Mutations in a nanobody designed against a DUF86 domain-containing protein

The target was a DUF86 domain-containing protein from Thermoactinomycetaceae.

Target sequence: MVYDVDVERIEKQLEHLEQCAIVLERLGEGPSNTEDRFALERALHLAVECMIDVGTAMIDGFIMRDPGGYLDIVDILLDEKVIDSKVGNRVKEHVHLRDRLVRYYTEVDLDELKPFLKDSGLYREFRVQVQDYLKREL

Starting nanobody (VHH), numbered sequentially rather than by an antibody scheme: QLQLVESGGGLVQAGGSMRLSCAASGFIDKGLMGWHRQAPGKQRELVAKILRERTRYDDSVKGRFTISRDNTKNTVYLQMNSLKVEDTAVYYCAALLLASGKLGTYWGQGTQVTVSS

Predicted structure:
Amino acid sequence: MVYDVDVERIEKQLEHLEQCAIVLERLGEGPSNTEDRFALERALHLAVECMIDVGTAMIDGFIMRDPGGYLDIVDILLDEKVIDSKVGNRVKEHVHLRDRLVRYYTEVDLDELKPFLKDSGLYREFRVQVQDYLKREL
Amino acid sequence: QLQLVESGGGLVQAGGSMRLSCAASGFIDKGLMGWHRQAPGKQRELVAKILRERTRYDDSVKGRFTISRDNTKNTVYLQMNSLKVEDTAVYYCAALLLASGKLGTYWGQGTQVTVSS
């Protein structure tokens, strides 16, 4: 049944990515309590999952090369000009943070998270660039 | 709307060859085109797809089938070589393309391919 570009999946994940951007903006200069800290961690983690899932759907639908992992998915999107180098390089930093959040969650401190609070715009730019690619290529 | 019409199916002996054609009523030069098949008692499955010059094949047909496109004729082809009995199915042409700002999926009515042993 699912055989081509899964545009419904892509758009659903981009909507979730927007929710992550809103959480980052609400937290401003940083979380002030444990609940907001968990919201930040979850938003950053979910944002990566959404962007990677979009990337996987793009790779499959547009017959791109097979990926080796999360960072390689981003490289494929860069190579195919789905996203530009500014977006791609920053998304890779988010992928590295996601690995820390999953594997070393008790060791990630607030100073490590704070540099990512400014990236709500990144998530929106990712969405725009993906949507522009869909319009150009389909 | 866009219409797809398959042709070229029929009866062929195992080991033989057959070429399917899919004529489109409109431009398909940007669209994702594909061939799907449905064998008796099975779900419809992708056989091959083409986007511009890029192709992908189901593992069961790789090396035996070739998808191609002639945009000047708005036609997609499936060359099937070394046919096996398990290739017996109704073959459907499909298109996914953006028309008038709206993404659409279009299917042909299908053509029967029967491979006899």

All structures and binding outcomes described here were computed predictions, and none was measured in an assay.

Trial 1 tested the R54F+L103V variant, and the predicted verdict was an impaired binder. In the starting design, binder R54 in CDR2 formed a salt bridge with target E80, hydrogen-bonded to the backbone of target F62 and lay against target I63. Binder L103 in CDR3 rested on target V7 and L138. The variant could not be placed reliably on the target. Phenylalanine cannot make arginine's polar bonds, and valine has less reach than leucine, so either mutation could have been responsible. The starting design remained the running best.

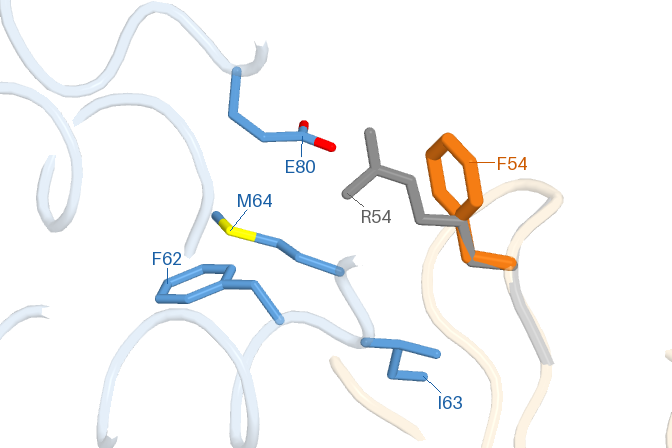
R54F, overlaid on the earlier pose near target F62, I63 and E80, with the old side chain gray, the new one orange and target residues blue. Here and below, any dashes link polar atoms that lie close in one sampled model; the text counts only contacts that most of the models share.

When L96R was introduced into the running best in trial 2, predicted binding declined. Binder L96 in CDR3 had made a nonpolar contact with target V5, and with arginine there no dependable binding pose emerged. A long, charged side chain probably suited the valine's surroundings poorly, since burying a charge is costly without a partner for it. The mutation was dropped.

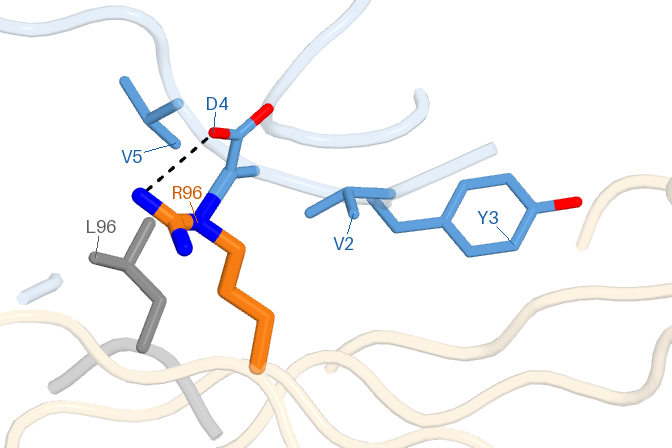
L96R, with target V2, Y3, D4 and V5.

Following L32I in trial 3, the nanobody was predicted to bind more strongly. Leucine at this CDR1 position had lain against target D4, whereas isoleucine met target L138. Elsewhere, binder L46 gained contact with target V2, binder H36 left target Y3, and binder R56 lost its salt bridges to target D60 and D66. Isoleucine is the same size as leucine but branches closer to the backbone, and pairing it with a hydrophobic partner may have outweighed those losses. L32I was carried forward.

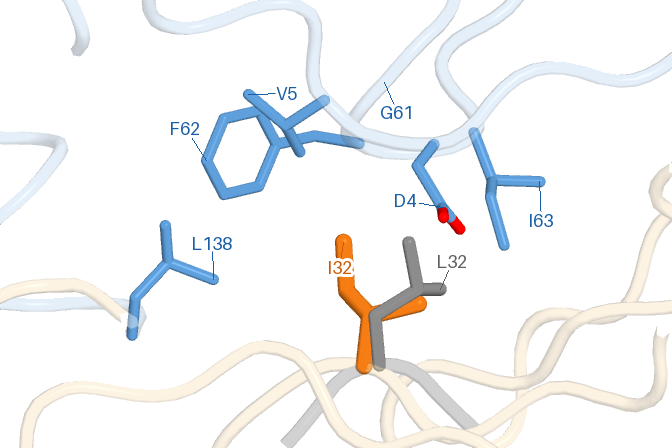
L32I, with target D4, V5, F62 and L138 among the surrounding residues.

With Y57F installed in trial 4, the design proved a roughly equivalent binder in the prediction. Binder residue 57 in CDR2 only grazed target V2, whether as tyrosine or as phenylalanine. The hydroxyl that distinguishes the two apparently contributed little at this edge of the interface. The running best kept Y57.

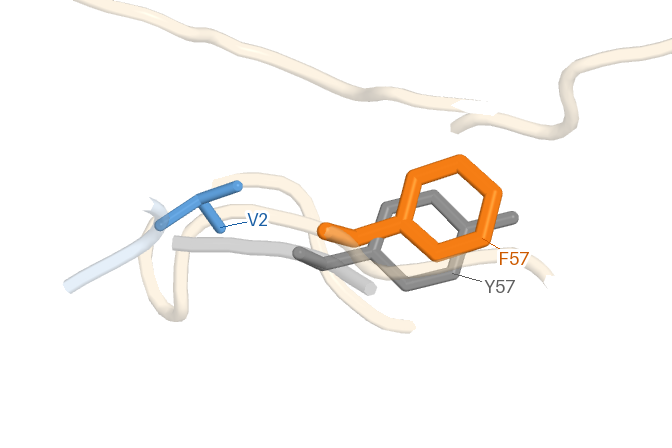
Y57F beside target V2.

Trial 5 assessed I32W, and the variant was predicted to underperform the running best by a wide margin. Binder I32 had sat against target L138, but the tryptophan variant had no reliable placement. Since both residues are hydrophobic, the likely problem was size and shape: the rigid indole ring may not have fitted where isoleucine did. I32 stayed.

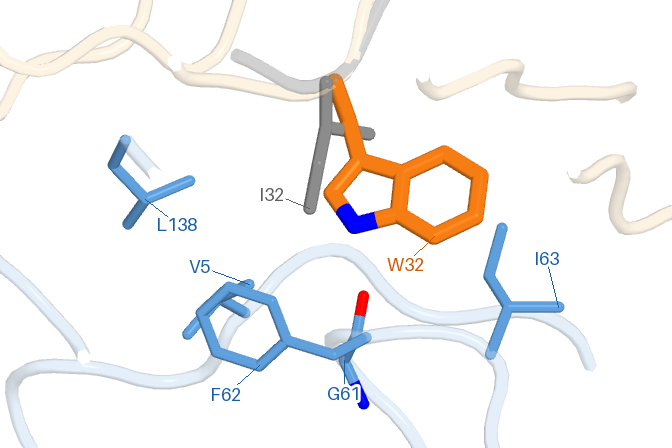
I32W, overlaid on the earlier pose near target V5, F62 and L138.

Trial 6 tested the L51Y variant, and the predicted verdict was a greatly improved binder. Binder L51 in CDR2 had contacted target F62. Tyrosine kept that contact and also reached target E137, lying against it and forming a hydrogen bond. In CDR1, binder K30 gained a hydrogen bond to the backbone of target R136, and binder I32 picked up target F62. Tyrosine plausibly suited this spot because it offers a ring to the phenylalanine and a hydroxyl to the glutamate. The running best became L32I+L51Y.

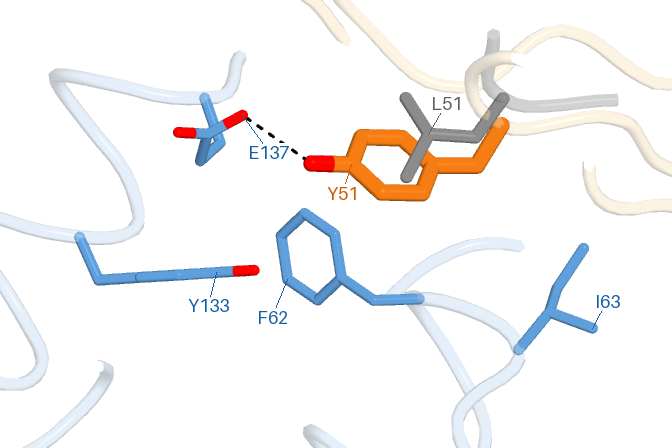
L51Y, with target F62, I63, Y133 and E137.

When G31L was introduced in trial 7, predicted binding fell sharply. Binder G31 in CDR1 had formed a backbone-to-backbone hydrogen bond with target E137, and the leucine variant yielded no trustworthy complex. Glycine lets two chains approach closely and can adopt backbone angles that other residues disfavor, so a side chain here may have crowded the target or distorted the loop. G31 was retained.

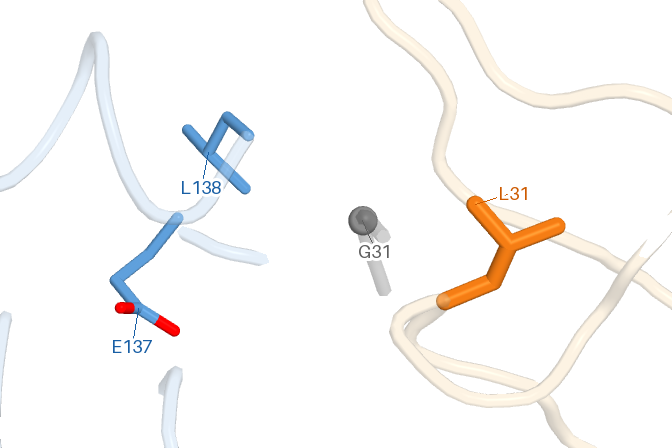
G31L beside target E137 and L138.

Following D29S in trial 8, the nanobody was expected to bind about as strongly as before. Neither aspartate nor serine at this CDR1 position made a persistent contact with the target, which was consistent with the loss of the negative charge having little effect. The running best was unchanged.

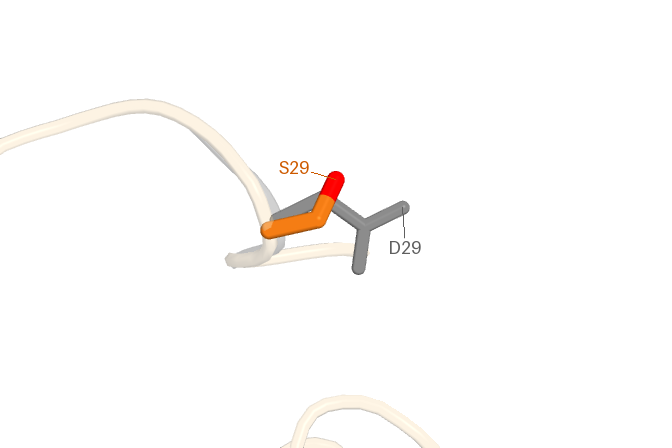
D29S, with no target residue close enough to be drawn.

With I32L installed in trial 9, the design was computed to be an inferior binder. Binder I32 had been nestled against target V5, F62 and L138. The restored leucine kept V5 but otherwise met target D4 and G61. The hydrogen bonds from binder K30 and G31 to the backbone of target R136 and E137 disappeared, and binder Y51 stopped packing against E137, although it gained a hydrogen bond to that residue's backbone. As in trial 3, isoleucine was favored, perhaps because its shape held CDR1 against the target's C-terminal end. The reversion was discarded.

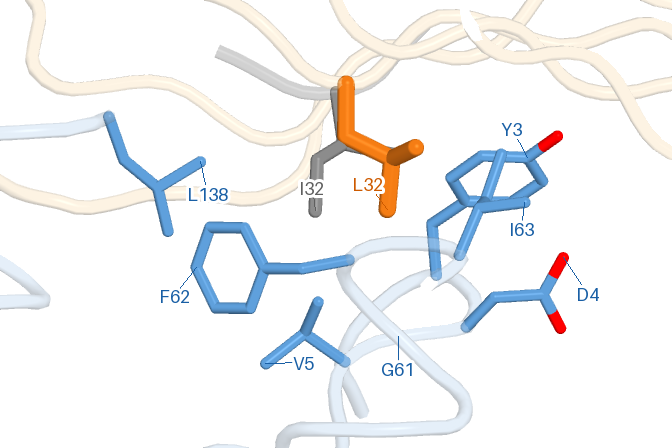
I32L, with nearby target residues including D4, V5, G61, F62 and L138.

Trial 10 assessed Y51G+L98T, which fell far short of the running best in predicted binding. Glycine at binder position 51 gave up the tyrosine's contacts with target F62 and E137 and only brushed target I63. Binder L98 in CDR3 had made glancing contact with target K135 and L138, and threonine kept only a light touch on L138. Binder I32 also lost target L138, while binder L96 lost target V7 and gained target D4. Removing the tyrosine was the likelier cause, but the trial did not separate the two mutations. Neither was kept.

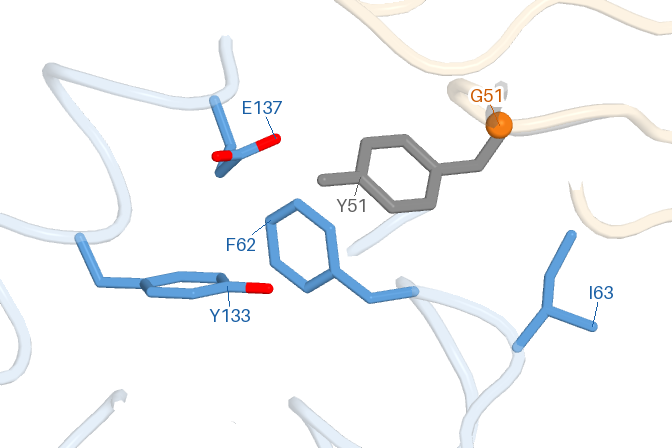
Y51G, with target F62, I63, Y133 and E137.

Trial 11 tested the L96A+L103I variant, and the predicted verdict was an improved binder. Binder L96 had pressed against target V5, V7 and L138, whereas alanine only skimmed target D4, V5 and L138. Isoleucine at binder position 103 preserved leucine's contacts with target V7 and L138 and added target L134. Target D4 also gained a hydrogen bond from binder framework residue H36 and packing from binder K49, while binder L46 lost contact with target Y3. The smaller residue at 96 may have let the target's N-terminal segment settle differently, and isoleucine may have fitted the hydrophobic patch better, but neither mutation was tested alone. Both were carried forward, giving L32I+L51Y+L96A+L103I.

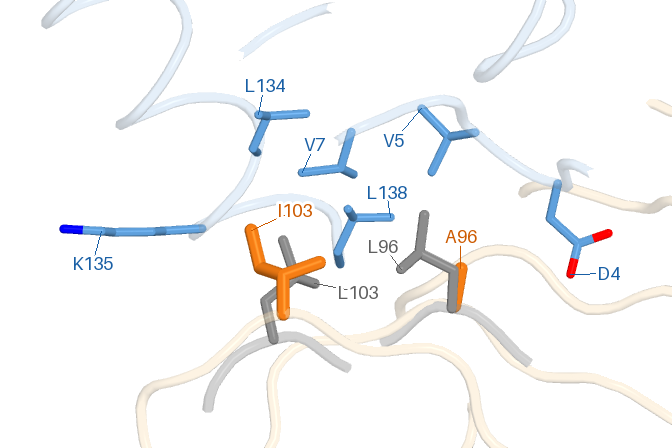
L96A+L103I, with target D4, V5, V7, L134, K135 and L138.

When G31L was introduced into this new running best in trial 12, predicted binding again declined steeply. Binder G31 had still been bonded to target E137 through their backbones, and the variant once more lacked a credible pose. The CDR3 mutations had evidently made leucine no easier to accommodate in CDR1, and it was rejected.

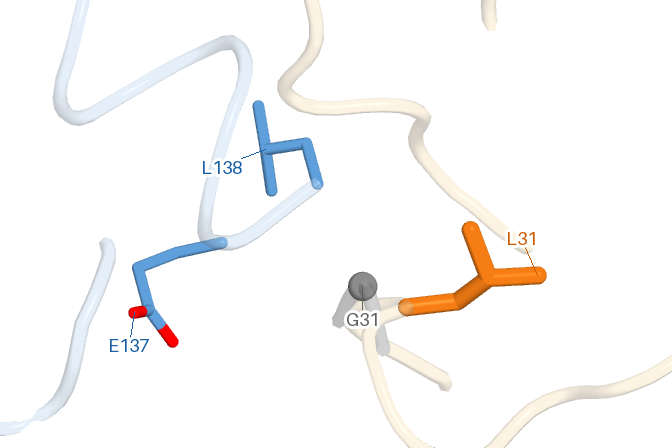
G31L, overlaid on the earlier pose beside target E137 and L138.

Following G31R in trial 13, the nanobody was predicted to bind much more weakly. Arginine might in principle have paired with target E137, but it found no lasting partner, and glycine's backbone hydrogen bond to E137 was gone. Binder K30 lost its bond to the backbone of target R136, binder Y51 its packing against target E137, and binder K49 its packing against target D4. A new contact between binder L98 and target L138 did not compensate. With both a nonpolar and a charged replacement faring badly, the position seemed to depend on glycine's small size or backbone freedom. G31 stayed.

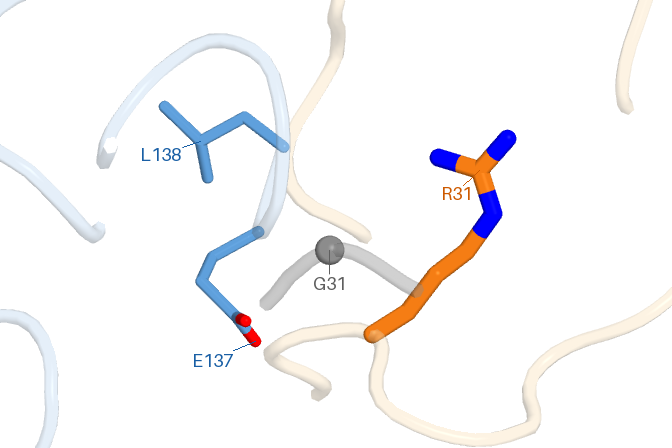
G31R beside target E137 and L138.

With I103Q installed in trial 14, the design was modelled as an inferior binder. Binder I103 had touched target V7, L134 and L138, and glutamine held on to V7 alone, although binder L98 gained contact with L138. A polar amide was probably a poor match for this cluster of aliphatic side chains. The running best kept I103.

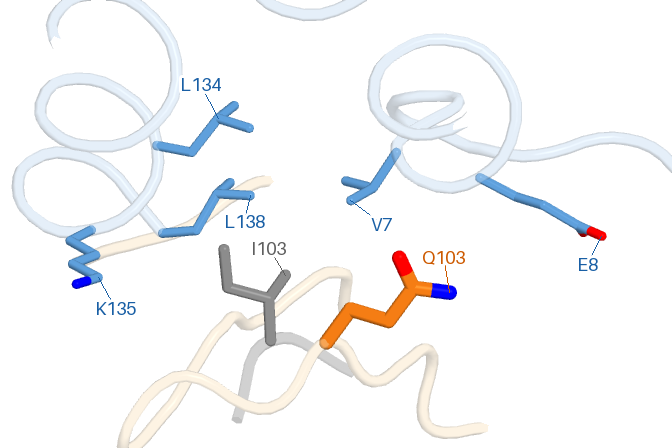
I103Q, with target V7, E8, L134, K135 and L138.

Trial 15 assessed Y51L, and the variant greatly underperformed the running best in the prediction. Leucine still met target F62 but lost both the packing and the hydrogen bond with target E137. The salt bridge between binder K49 and target D60 also disappeared. This single reversion mirrored trial 6 and suggested that hydrophobic contact with F62 could not replace the tyrosine's hold on E137. Y51 was retained.

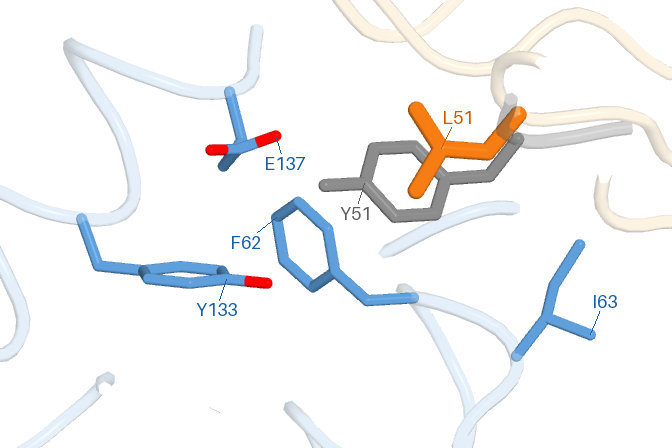
Y51L, with target F62, I63, Y133 and E137.

Trial 16 tested the Y51L+G104K variant, and the predicted verdict was a severely impaired binder. Binder L51 again contacted only target F62, and this time the backbone hydrogen bond between binder G31 and target E137 was lost too. Binder residue 104 in CDR3 had no consistent target contact as either glycine or lysine. Y51L alone had already produced a large decline, so the lysine offered no evident rescue, and its own effect remained unclear. Neither mutation was adopted.

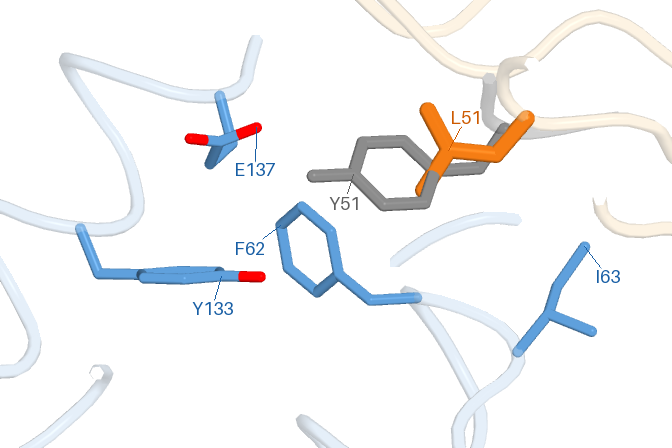
Y51L in the Y51L+G104K variant, with target F62, I63, Y133 and E137.

The best design overall was the one from trial 11, carrying L32I+L51Y+L96A+L103I. It was predicted to bind far better than the starting nanobody, and its interface was modelled with confidence.

Final sequence: QLQLVESGGGLVQAGGSMRLSCAASGFIDKGIMGWHRQAPGKQRELVAKIYRERTRYDDSVKGRFTISRDNTKNTVYLQMNSLKVEDTAVYYCAAALLASGKIGTYWGQGTQVTVSS

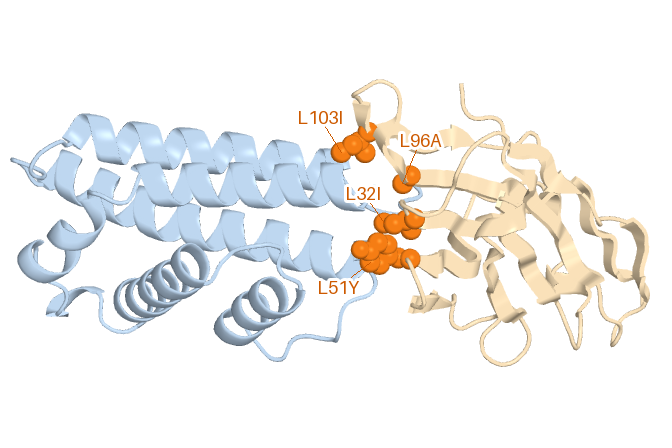
The whole final complex, with the target pale blue, the binder pale orange and the side chains that differ from the start shown as orange spheres.

Taken together, the predictions favored a binder that held the target's C-terminal end while covering the nonpolar residues nearby. The clearest preferences were tyrosine at binder position 51, spanning target F62 and E137, and glycine at 31, bonding to the backbone of E137. Isoleucine was favored at binder position 32, against target V5, F62 and L138. It also suited position 103, against target V7, L134 and L138, in combination with a small alanine at 96.

Polar contacts surrounded this core in the final model. Binder K49 and R56 formed salt bridges with target D60, binder R52 with target E137 and binder R54 with target E80, while binder H36 hydrogen-bonded to target D4 and binder K30 to the backbone of target R136. This pattern suggested keeping basic residues opposite the target's acidic ones, although none of these positions was mutated alone. The peripheral mutations D29S and Y57F made little difference. The predictions disfavored a large side chain at binder position 31, leucine or tryptophan at 32, loss of the tyrosine at 51, arginine at 96 and glutamine at 103.